# Mutations in a minibinder against the Tuber borchii cyanovirin-N homolog

The target is the cyanovirin-N homolog from Tuber borchii.

Target sequence: MSYADSSRNAVLTNGGRTLRAECRNADGNWVTSELDLDTCIGNPNGFLGWGMQNFSHSSEDIKLEEGGRKLTCRPKTVDGGFRERQGIDLNRIQNVNGRLVFQ

Starting binder sequence: SPKSYKEVKEFIQYYVGMGIPPLTFYRRMQDSFATSADAKRVHRLVRKEYEKQHGKPKASADRAQ

A model of the two together, with the target as the first chain:
């Protein structure tokens, strides 16, 4: 289960580092919420990983795909080059009563 | 597009070389593969490489946050 099951109009802002979506709360109302993905996603040597930080500082062409369920980009490797487009399924971003959270 | 076998192998060696336990690898990286089957396969490869470089991990090391 991810936030996308109960959210709509997901977009990236701030150059791709921020996820913004309209999330359905417990009362059934749609509320806008943002989550800074640099607080929970990092770039370990050209792949994306949870529980890490600052992926956007070393990634190009950051996109949201699959109706908001997947984040993709071209992450930089330790050698200084960019890896071909990599992705991470946003399965650990949840909608908790109208708020986007990393769990 | 699918990650190349060479790239995945080199990444496993890099990541394991830093001493990070295999369950921590899985929790961080499982959503970065095309399917859960691929993620489970890579997790087994990470465990094998970790044991080669560091010996078997302690259960408490895998619970570190």
């Amino acid at each position: 289960m991810s936030y996308a099951d109960s959210s709509r109009n997901a977009v990236l802002t701030n150059g791709g580092r921020t996820l913004r979506a309209e999330c359905r709360n417990a009362d059934g109302n749609w509320v806008t919420s943002e989550l800074d993905l640099d607080t929970c996603i990092g770039n370990p040597n050209g792949f994306l990983g949870w529980g890490m930080q600052n992926f956007s500082h070393s990634s190009e062409d950051i996109k949201l795909e699959e109706g908001g369920r997947k984040l993709t980009c071209r992450p930089k490797t330790v050698d200084g080059g960019f890896r071909e487009r990599q992705g991470i399924d946003l399965n650990r971003i949840q909608n908790v009563n109208g708020r986007l959270v990393f769990q | 597009s699918p990650k190349s076998y060479k790239e995945v192998k080199e990444f496993i060696q890099y990541y394991v070389g830093m001493g990070i336990p295999p369950l921590t690898f899985y929790r961080r990286m499982q959503d970065s593969f095309a399917t859960s089957a691929d993620a489970k396969r890579v997790h087994r490869l990470v465990r094998k490489e970790y044991e080669k470089q560091h010996g078997k991990p302690k259960a408490s090391a895998d619970r570190a946050q």

All structures and changes in binding described here are computed predictions, not measurements.

## Round 1: I20M/R28N/H43Y

The predicted effect of I20M/R28N/H43Y on binding is strongly detrimental. In the starting design, binder R28 in helix 2 forms a backbone-to-backbone hydrogen bond with target W50 and lies against W50 and M52. Binder I20 (loop) and H43 (helix 3) make no lasting target contact. The mutant cannot be placed reliably, and no single mutation can be blamed. The starting design remains the baseline.

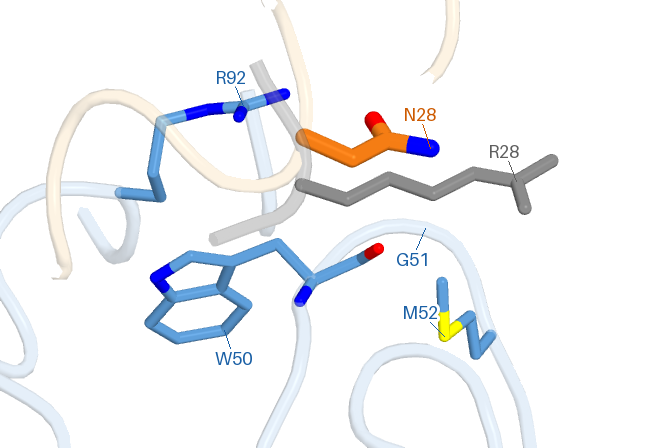
R28N near target W50, M52 and R92, with the old side chain in gray, the new one in orange and target residues in blue. The close-ups each come from a single predicted structure, whose polar contacts are dashed; some don't hold up in repeat predictions, and the text doesn't count them.

## Round 2: F33Y

F33Y gives a much worse predicted binder. Binder F33, in a loop, only grazes target D89, yet adding a hydroxyl to its ring leaves the complex without a dependable model. So slight a contact does not explain the loss.

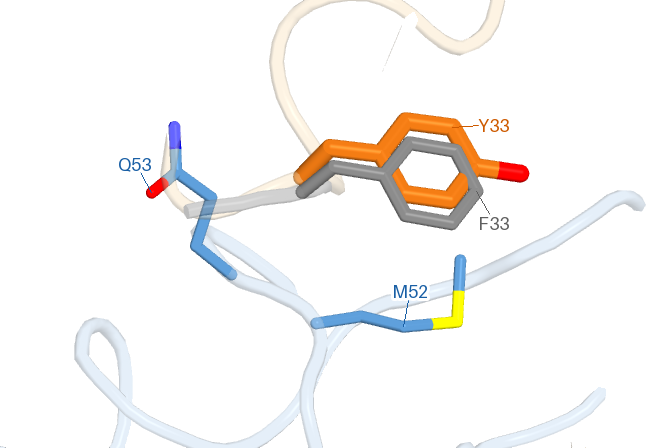
F33Y with target M52 and Q53, the old binder overlaid on the new pose.

## Round 3: K3Q

Under K3Q, binding to the target is predicted to be far worse. Binder K3, in the N-terminal loop, rests against target F47 and hydrogen-bonds to target Q86; with glutamine, the binding mode is uncertain. Glutamine can still form hydrogen bonds, which suggests that the reach or charge of lysine matters.

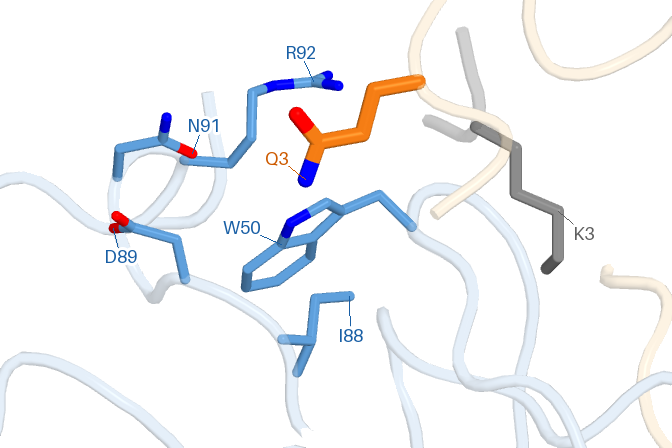
K3Q with target W50, D89 and R92, the old binder overlaid on the new pose.

## Round 4: E7M/M29F/F33Q

Following E7M/M29F/F33Q, the modelled complex shows severely impaired binding. In the baseline, binder E7 in helix 1 forms a salt bridge with target R83, and binder M29 in helix 2 sits against target P44, L48 and G49. The mutant has no reliable placement. Loss of the charge, a rigid ring at position 29 or removal of the ring at 33 could each contribute.

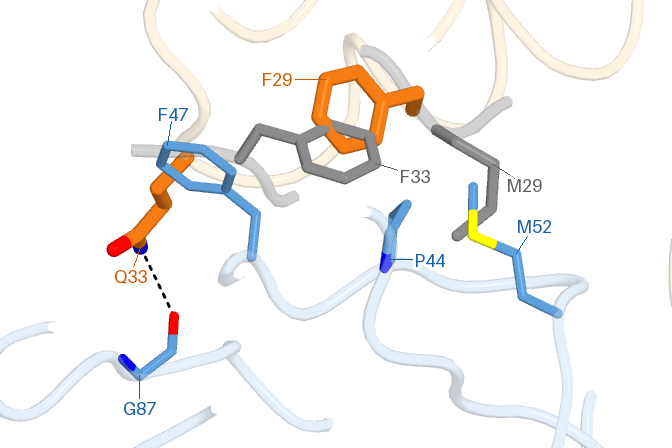
M29F/F33Q with target P44, F47, M52 and G87, the old binder overlaid on the new pose.

## Round 5: F11M

The computed effect of F11M on binding is strongly favorable. Binder F11 in helix 1 contacts target P44 and F47, whereas M11 keeps only F47 and binder Y15 now meets P44. Binder E7 exchanges its salt bridge to target R83 for contact with F47 and a hydrogen bond to Q86. Binder Y14 and R28 lose their packing against target V78 and W50, respectively. Flexible methionine may let the helix settle better than a phenyl ring allows. F11M enters the baseline.

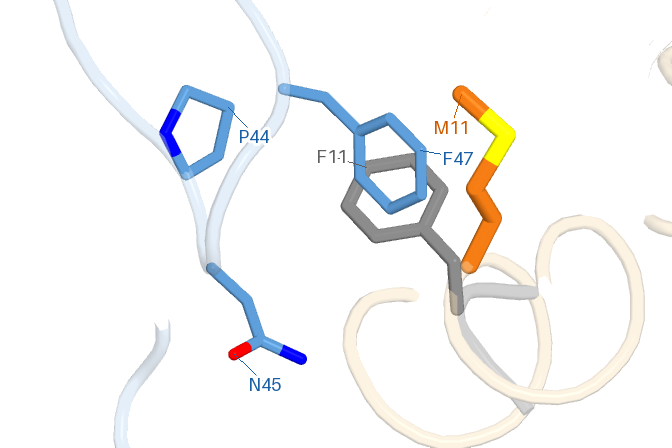
F11M with target P44, N45 and F47.

## Round 6: E7L/M11I

E7L/M11I gives essentially no change in predicted binding. Both new side chains keep contact with target F47. Binder L7 loses the hydrogen bond to target Q86, but touches R83 and removes a negative charge near E84. Binder M29 loses contact with target P44 and L48. Gains and losses may cancel, and neither mutation is retained.

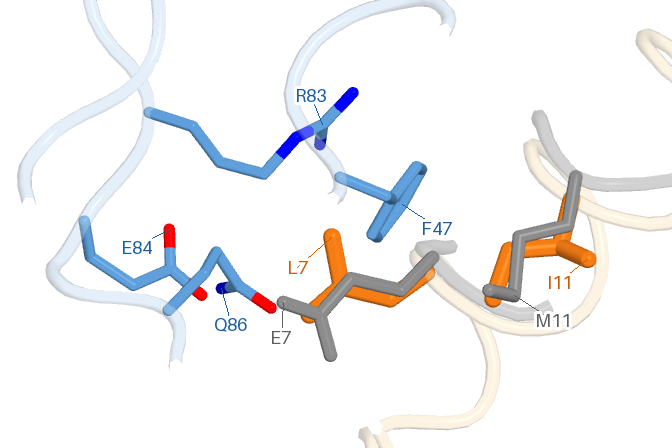
E7L/M11I with target F47, R83, E84 and Q86.

## Round 7: S32F

Under S32F, predicted binding is far worse. Binder S32 in helix 2 hydrogen-bonds to the backbone of target L48. Phenylalanine has no hydroxyl for this bond and may be too large so close to the target main chain, although no trustworthy mutant structure is available to confirm this.

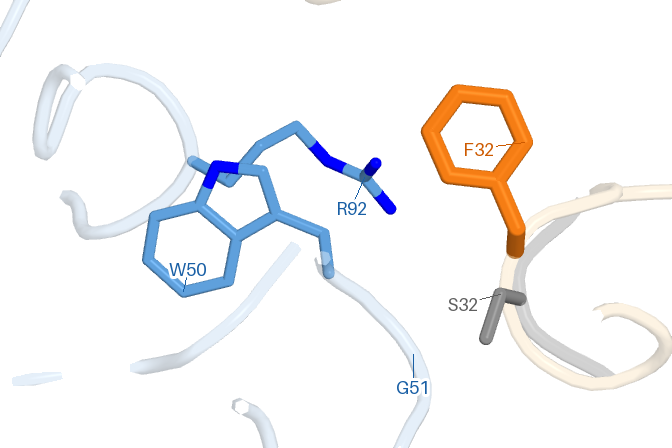
S32F with target W50, G51 and R92, the old binder overlaid on the new pose.

## Round 8: M18K/R28N

Following M18K/R28N, the modelled complex shows slightly improved binding. Binder N28 keeps the main-chain hydrogen bond with target W50, adds a side-chain bond to the W50 backbone, and lies against W50 instead of M52. Binder position 18 in helix 1 has no persistent contact before or after, while binder R27 now lies near the like-charged target R92.

The added hydrogen bond is a plausible source of the gain, but the mutations are not tested separately. R28N is at least tolerated here, so the loss in round 1 may reflect its companion mutations or the earlier background. M18K and R28N both join the baseline.

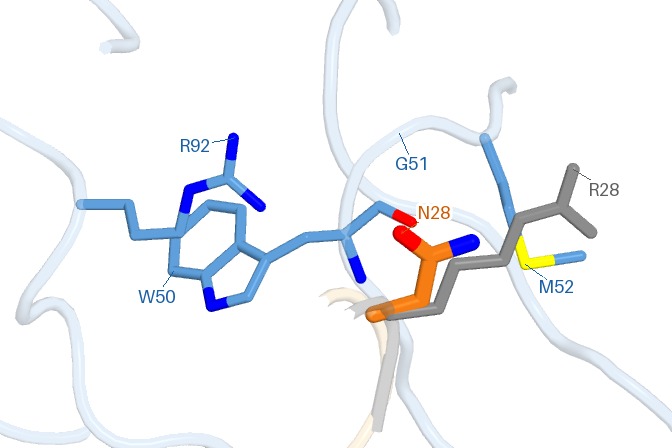
R28N with target W50, G51, M52 and R92.

## Round 9: N28V/M29N

The predicted effect of N28V/M29N on binding is neutral. Binder V28 loses the side-chain hydrogen bond but keeps the backbone pairing with target W50 and touches G49. Binder N29 only brushes target L48, where methionine contacts P44, F47 and L48, and binder K3 and E7 leave target F47. The contacts do not explain why these losses cost so little. The baseline is unchanged.

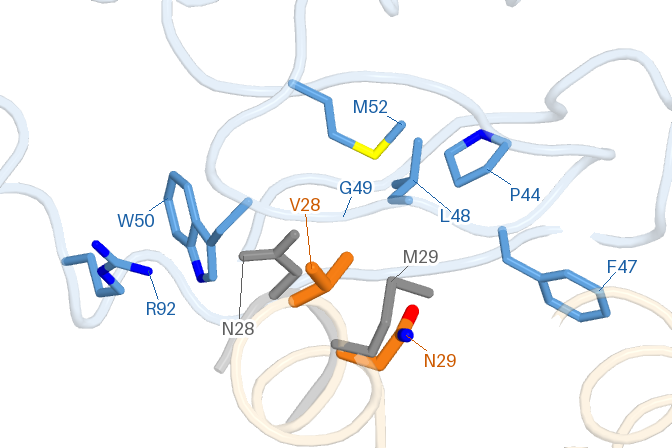
N28V/M29N with target P44, F47, L48, G49 and W50.

## Round 10: E7R/Y14F

E7R/Y14F yields a much worse binder in the prediction. Binder R7 still touches target F47, but loses the Q86 hydrogen bond and brings positive charge against R83. Binder E10 loses its salt bridge to that arginine, and binder K3 loses target F47 and Q86. In helix 1, binder F14 lacks the contacts of Y14 with target P44 and N45. Charge repulsion and the missing tyrosine contacts may both contribute.

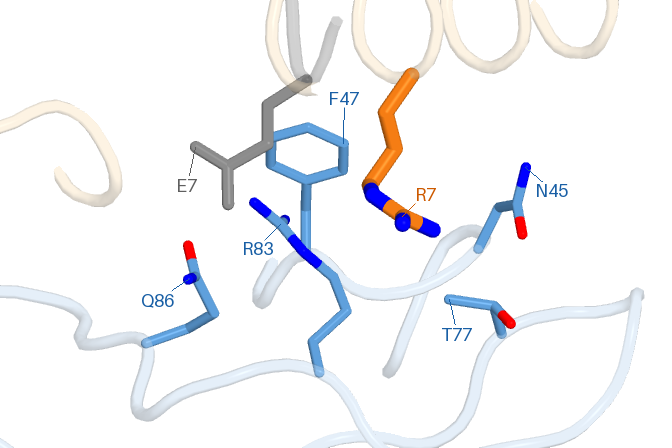
E7R with target F47, R83 and Q86.

## Round 11: K3S/S32R

Under K3S/S32R, binding is expected to be far worse. The mutations replace the binder side chains that hydrogen-bond to target Q86 and the L48 backbone, and no well-defined complex emerges. Serine may be too short at position 3 and arginine too large at 32, consistent with the single mutations at those positions.

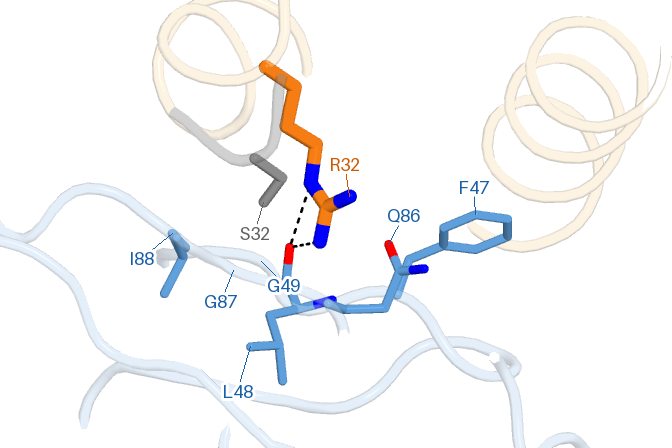
S32R with target F47, L48, G49 and Q86.

## Round 12: E7S/N28Y

Following E7S/N28Y, the complex shows greatly impaired binding in the prediction. In the baseline, binder E7 engages target F47 and Q86, and binder N28 engages target W50. The mutant's orientation is unresolved. Serine may fall short of Q86, or tyrosine may disturb the backbone pairing at W50.

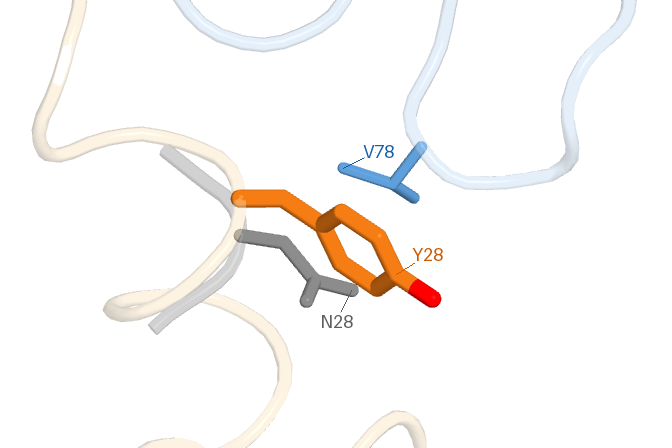
N28Y with target V78, the old binder overlaid on the new pose.

## Round 13: Y5E

The computed effect of Y5E on binding is neutral. Binder position 5 in helix 1 has no sustained target contact with either side chain, which probably explains the tolerance. New contacts elsewhere, including binder Y15 with target M52, bring no clear benefit. Y5E is not carried forward.

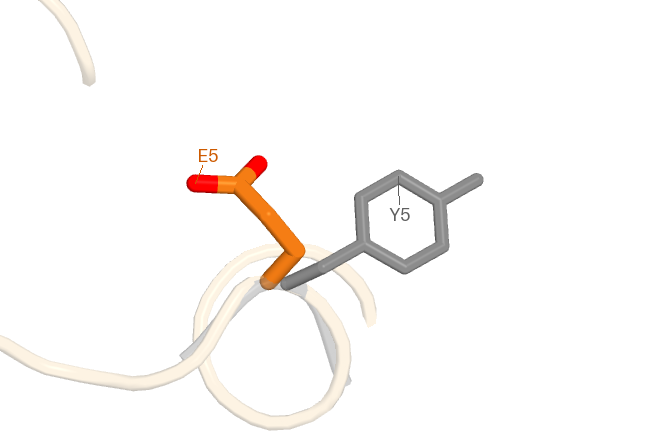
Y5E, with no target residue close enough to be drawn.

## Round 14: K3Q/E7S/D31S

K3Q/E7S/D31S makes a far worse predicted binder. Binder D31 in helix 2 hydrogen-bonds to target W50 and N91, pairs its backbone with that of D89, and nestles against these residues. Serine may be unable to maintain this network, but the mutant cannot be positioned with confidence. K3Q is already damaging alone in the starting design, so the cost of D31S is unknown.

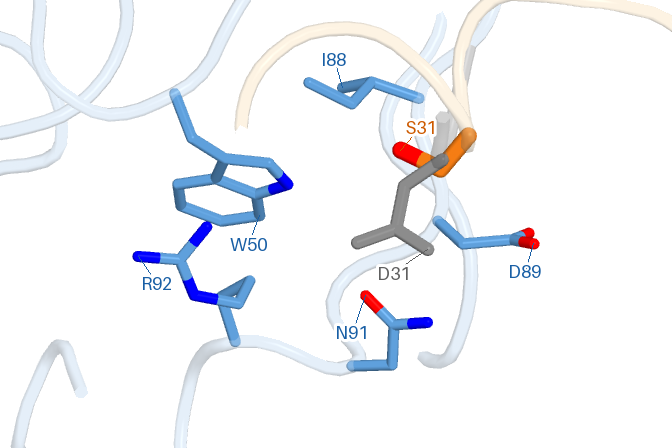
D31S with target W50, D89 and N91.

## Round 15: E7F

Under E7F, modelled binding is far worse. Binder F7 lies against target F47, R83 and Q86, but cannot make glutamate's hydrogen bond to Q86. Binder K3 loses target F47, and binder M29 exchanges target P44 for G49. Leucine also lacks the hydrogen bond yet is tolerated alongside M11I, so the bulk or shape of the ring is the likelier problem.

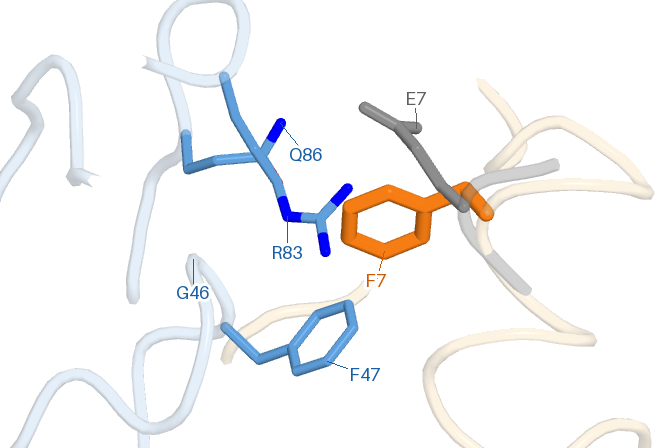
E7F with target G46, F47, R83 and Q86.

## Round 16: P21L/Y50F/A61L

Following P21L/Y50F/A61L, the modelled complex shows essentially unchanged binding. Binder positions 21 and 61, in loops, and 50, in helix 3, have no stable target contact before or after. Binder E7 gains contact with target R83, but added hydrophobicity away from the interface appears to offer nothing. The baseline stands.

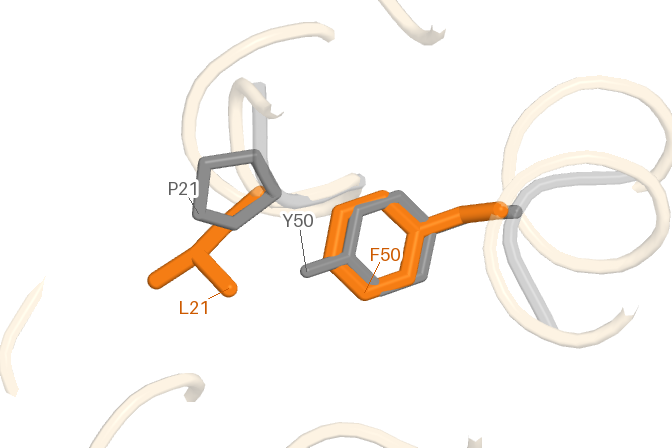
P21L/Y50F in the binder, with no target residue near enough to be drawn.

## Round 17: Y14W

The predicted effect of Y14W on binding is neutral. Binder W14 preserves the contacts with target P44 and N45 and extends to M52, while binder E7 touches target R83. The site seems to accommodate a larger aromatic ring without rewarding it, and Y14 stays.

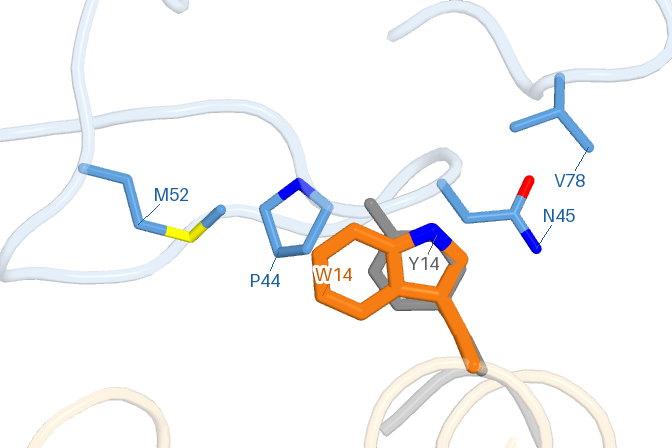
Y14W with target P44, N45, M52 and V78.

## Round 18: M11N/N28F/D31I

M11N/N28F/D31I produces a much worse predicted binder. The pose changes: binder F28 lies against target N45, K76, T77 and V78, and the backbone of binder I31 hydrogen-bonds to target N54. Binder N11 keeps target F47 and hydrogen-bonds to N45. Positions 28 and 31 thus give up their bonds to target W50, D89 and N91, a plausible cause of the loss, though no mutation is isolated.

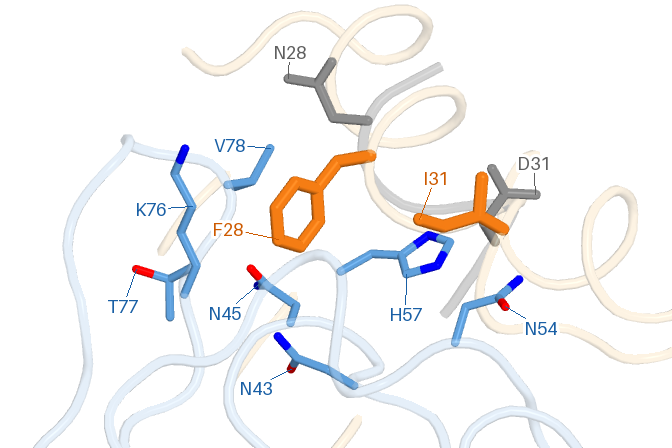
N28F/D31I with target N45, N54, K76, T77 and V78, the old binder overlaid on the new pose.

## Round 19: Y15F/M29H/E51I

Under Y15F/M29H/E51I, predicted binding is better. Binder H29 keeps target P44 and F47, adds G49 and M52, and hydrogen-bonds to the L48 backbone. Binder F15 in helix 1 reaches target F47 as well as P44, while binder position 51 in helix 3 remains without regular contact. Binder K3 and E7 leave target F47, and binder N28 gains target M52 but loses its side-chain bond to W50.

Histidine may suit this loop because it offers both a flat ring for packing and a nitrogen for the exposed backbone. Its contribution cannot be separated from those of the other mutations, and all three enter the baseline.

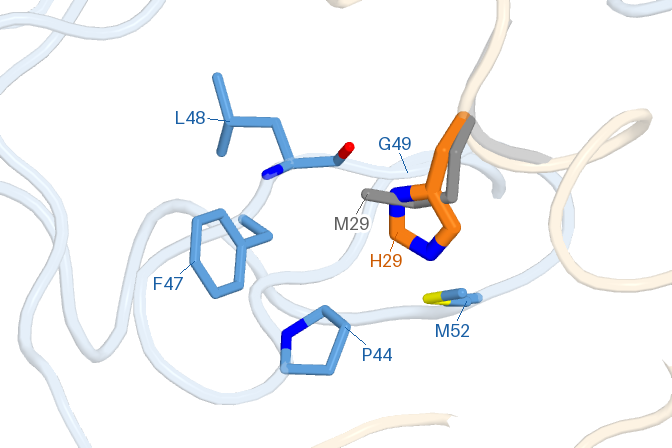
M29H with target P44, F47, L48, G49 and M52.

## F11M/Y15F/M18K/R28N/M29H/E51I

The best design of the series carries F11M/Y15F/M18K/R28N/M29H/E51I and is predicted to bind far better than the starting design, with a confidently modelled interface.

Final binder sequence: SPKSYKEVKEMIQYFVGKGIPPLTFYRNHQDSFATSADAKRVHRLVRKEYIKQHGKPKASADRAQ

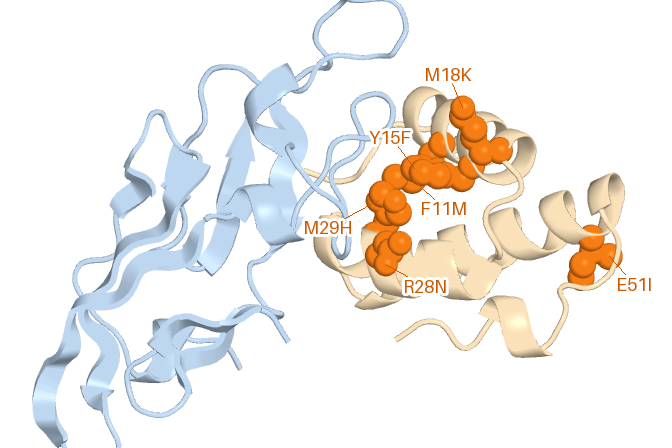
The whole final complex, with the target in pale blue, the binder in pale orange and side chains that differ from the start as orange spheres.

The predictions favor a binder that covers the target loop around P44 and F47 through positions 11, 14, 15 and 29. Methionine in place of phenylalanine at 11 is the clearest single gain, and either tyrosine or tryptophan serves at 14. Phenylalanine at 15 and histidine at 29 are favored as part of a combination.

Hydrogen bonds flank this patch. Binder positions 28 and 31 pair with the backbones of target W50 and D89, and the favored designs have a compact residue such as asparagine at 28 and aspartate at 31, although neither position is varied alone. They also keep binder K3 and E7 at target Q86, an acidic binder E10 opposite target R83, and the small binder S32, even though it is not among the final contacts.

The predictions argue against shortening binder K3, or placing phenylalanine at 7, bulky residues at 32 or tyrosine at 33. On the weaker evidence of combined mutations, they also disfavor positive charge beside target R83, aromatic residues at binder position 28 and replacement of binder D31.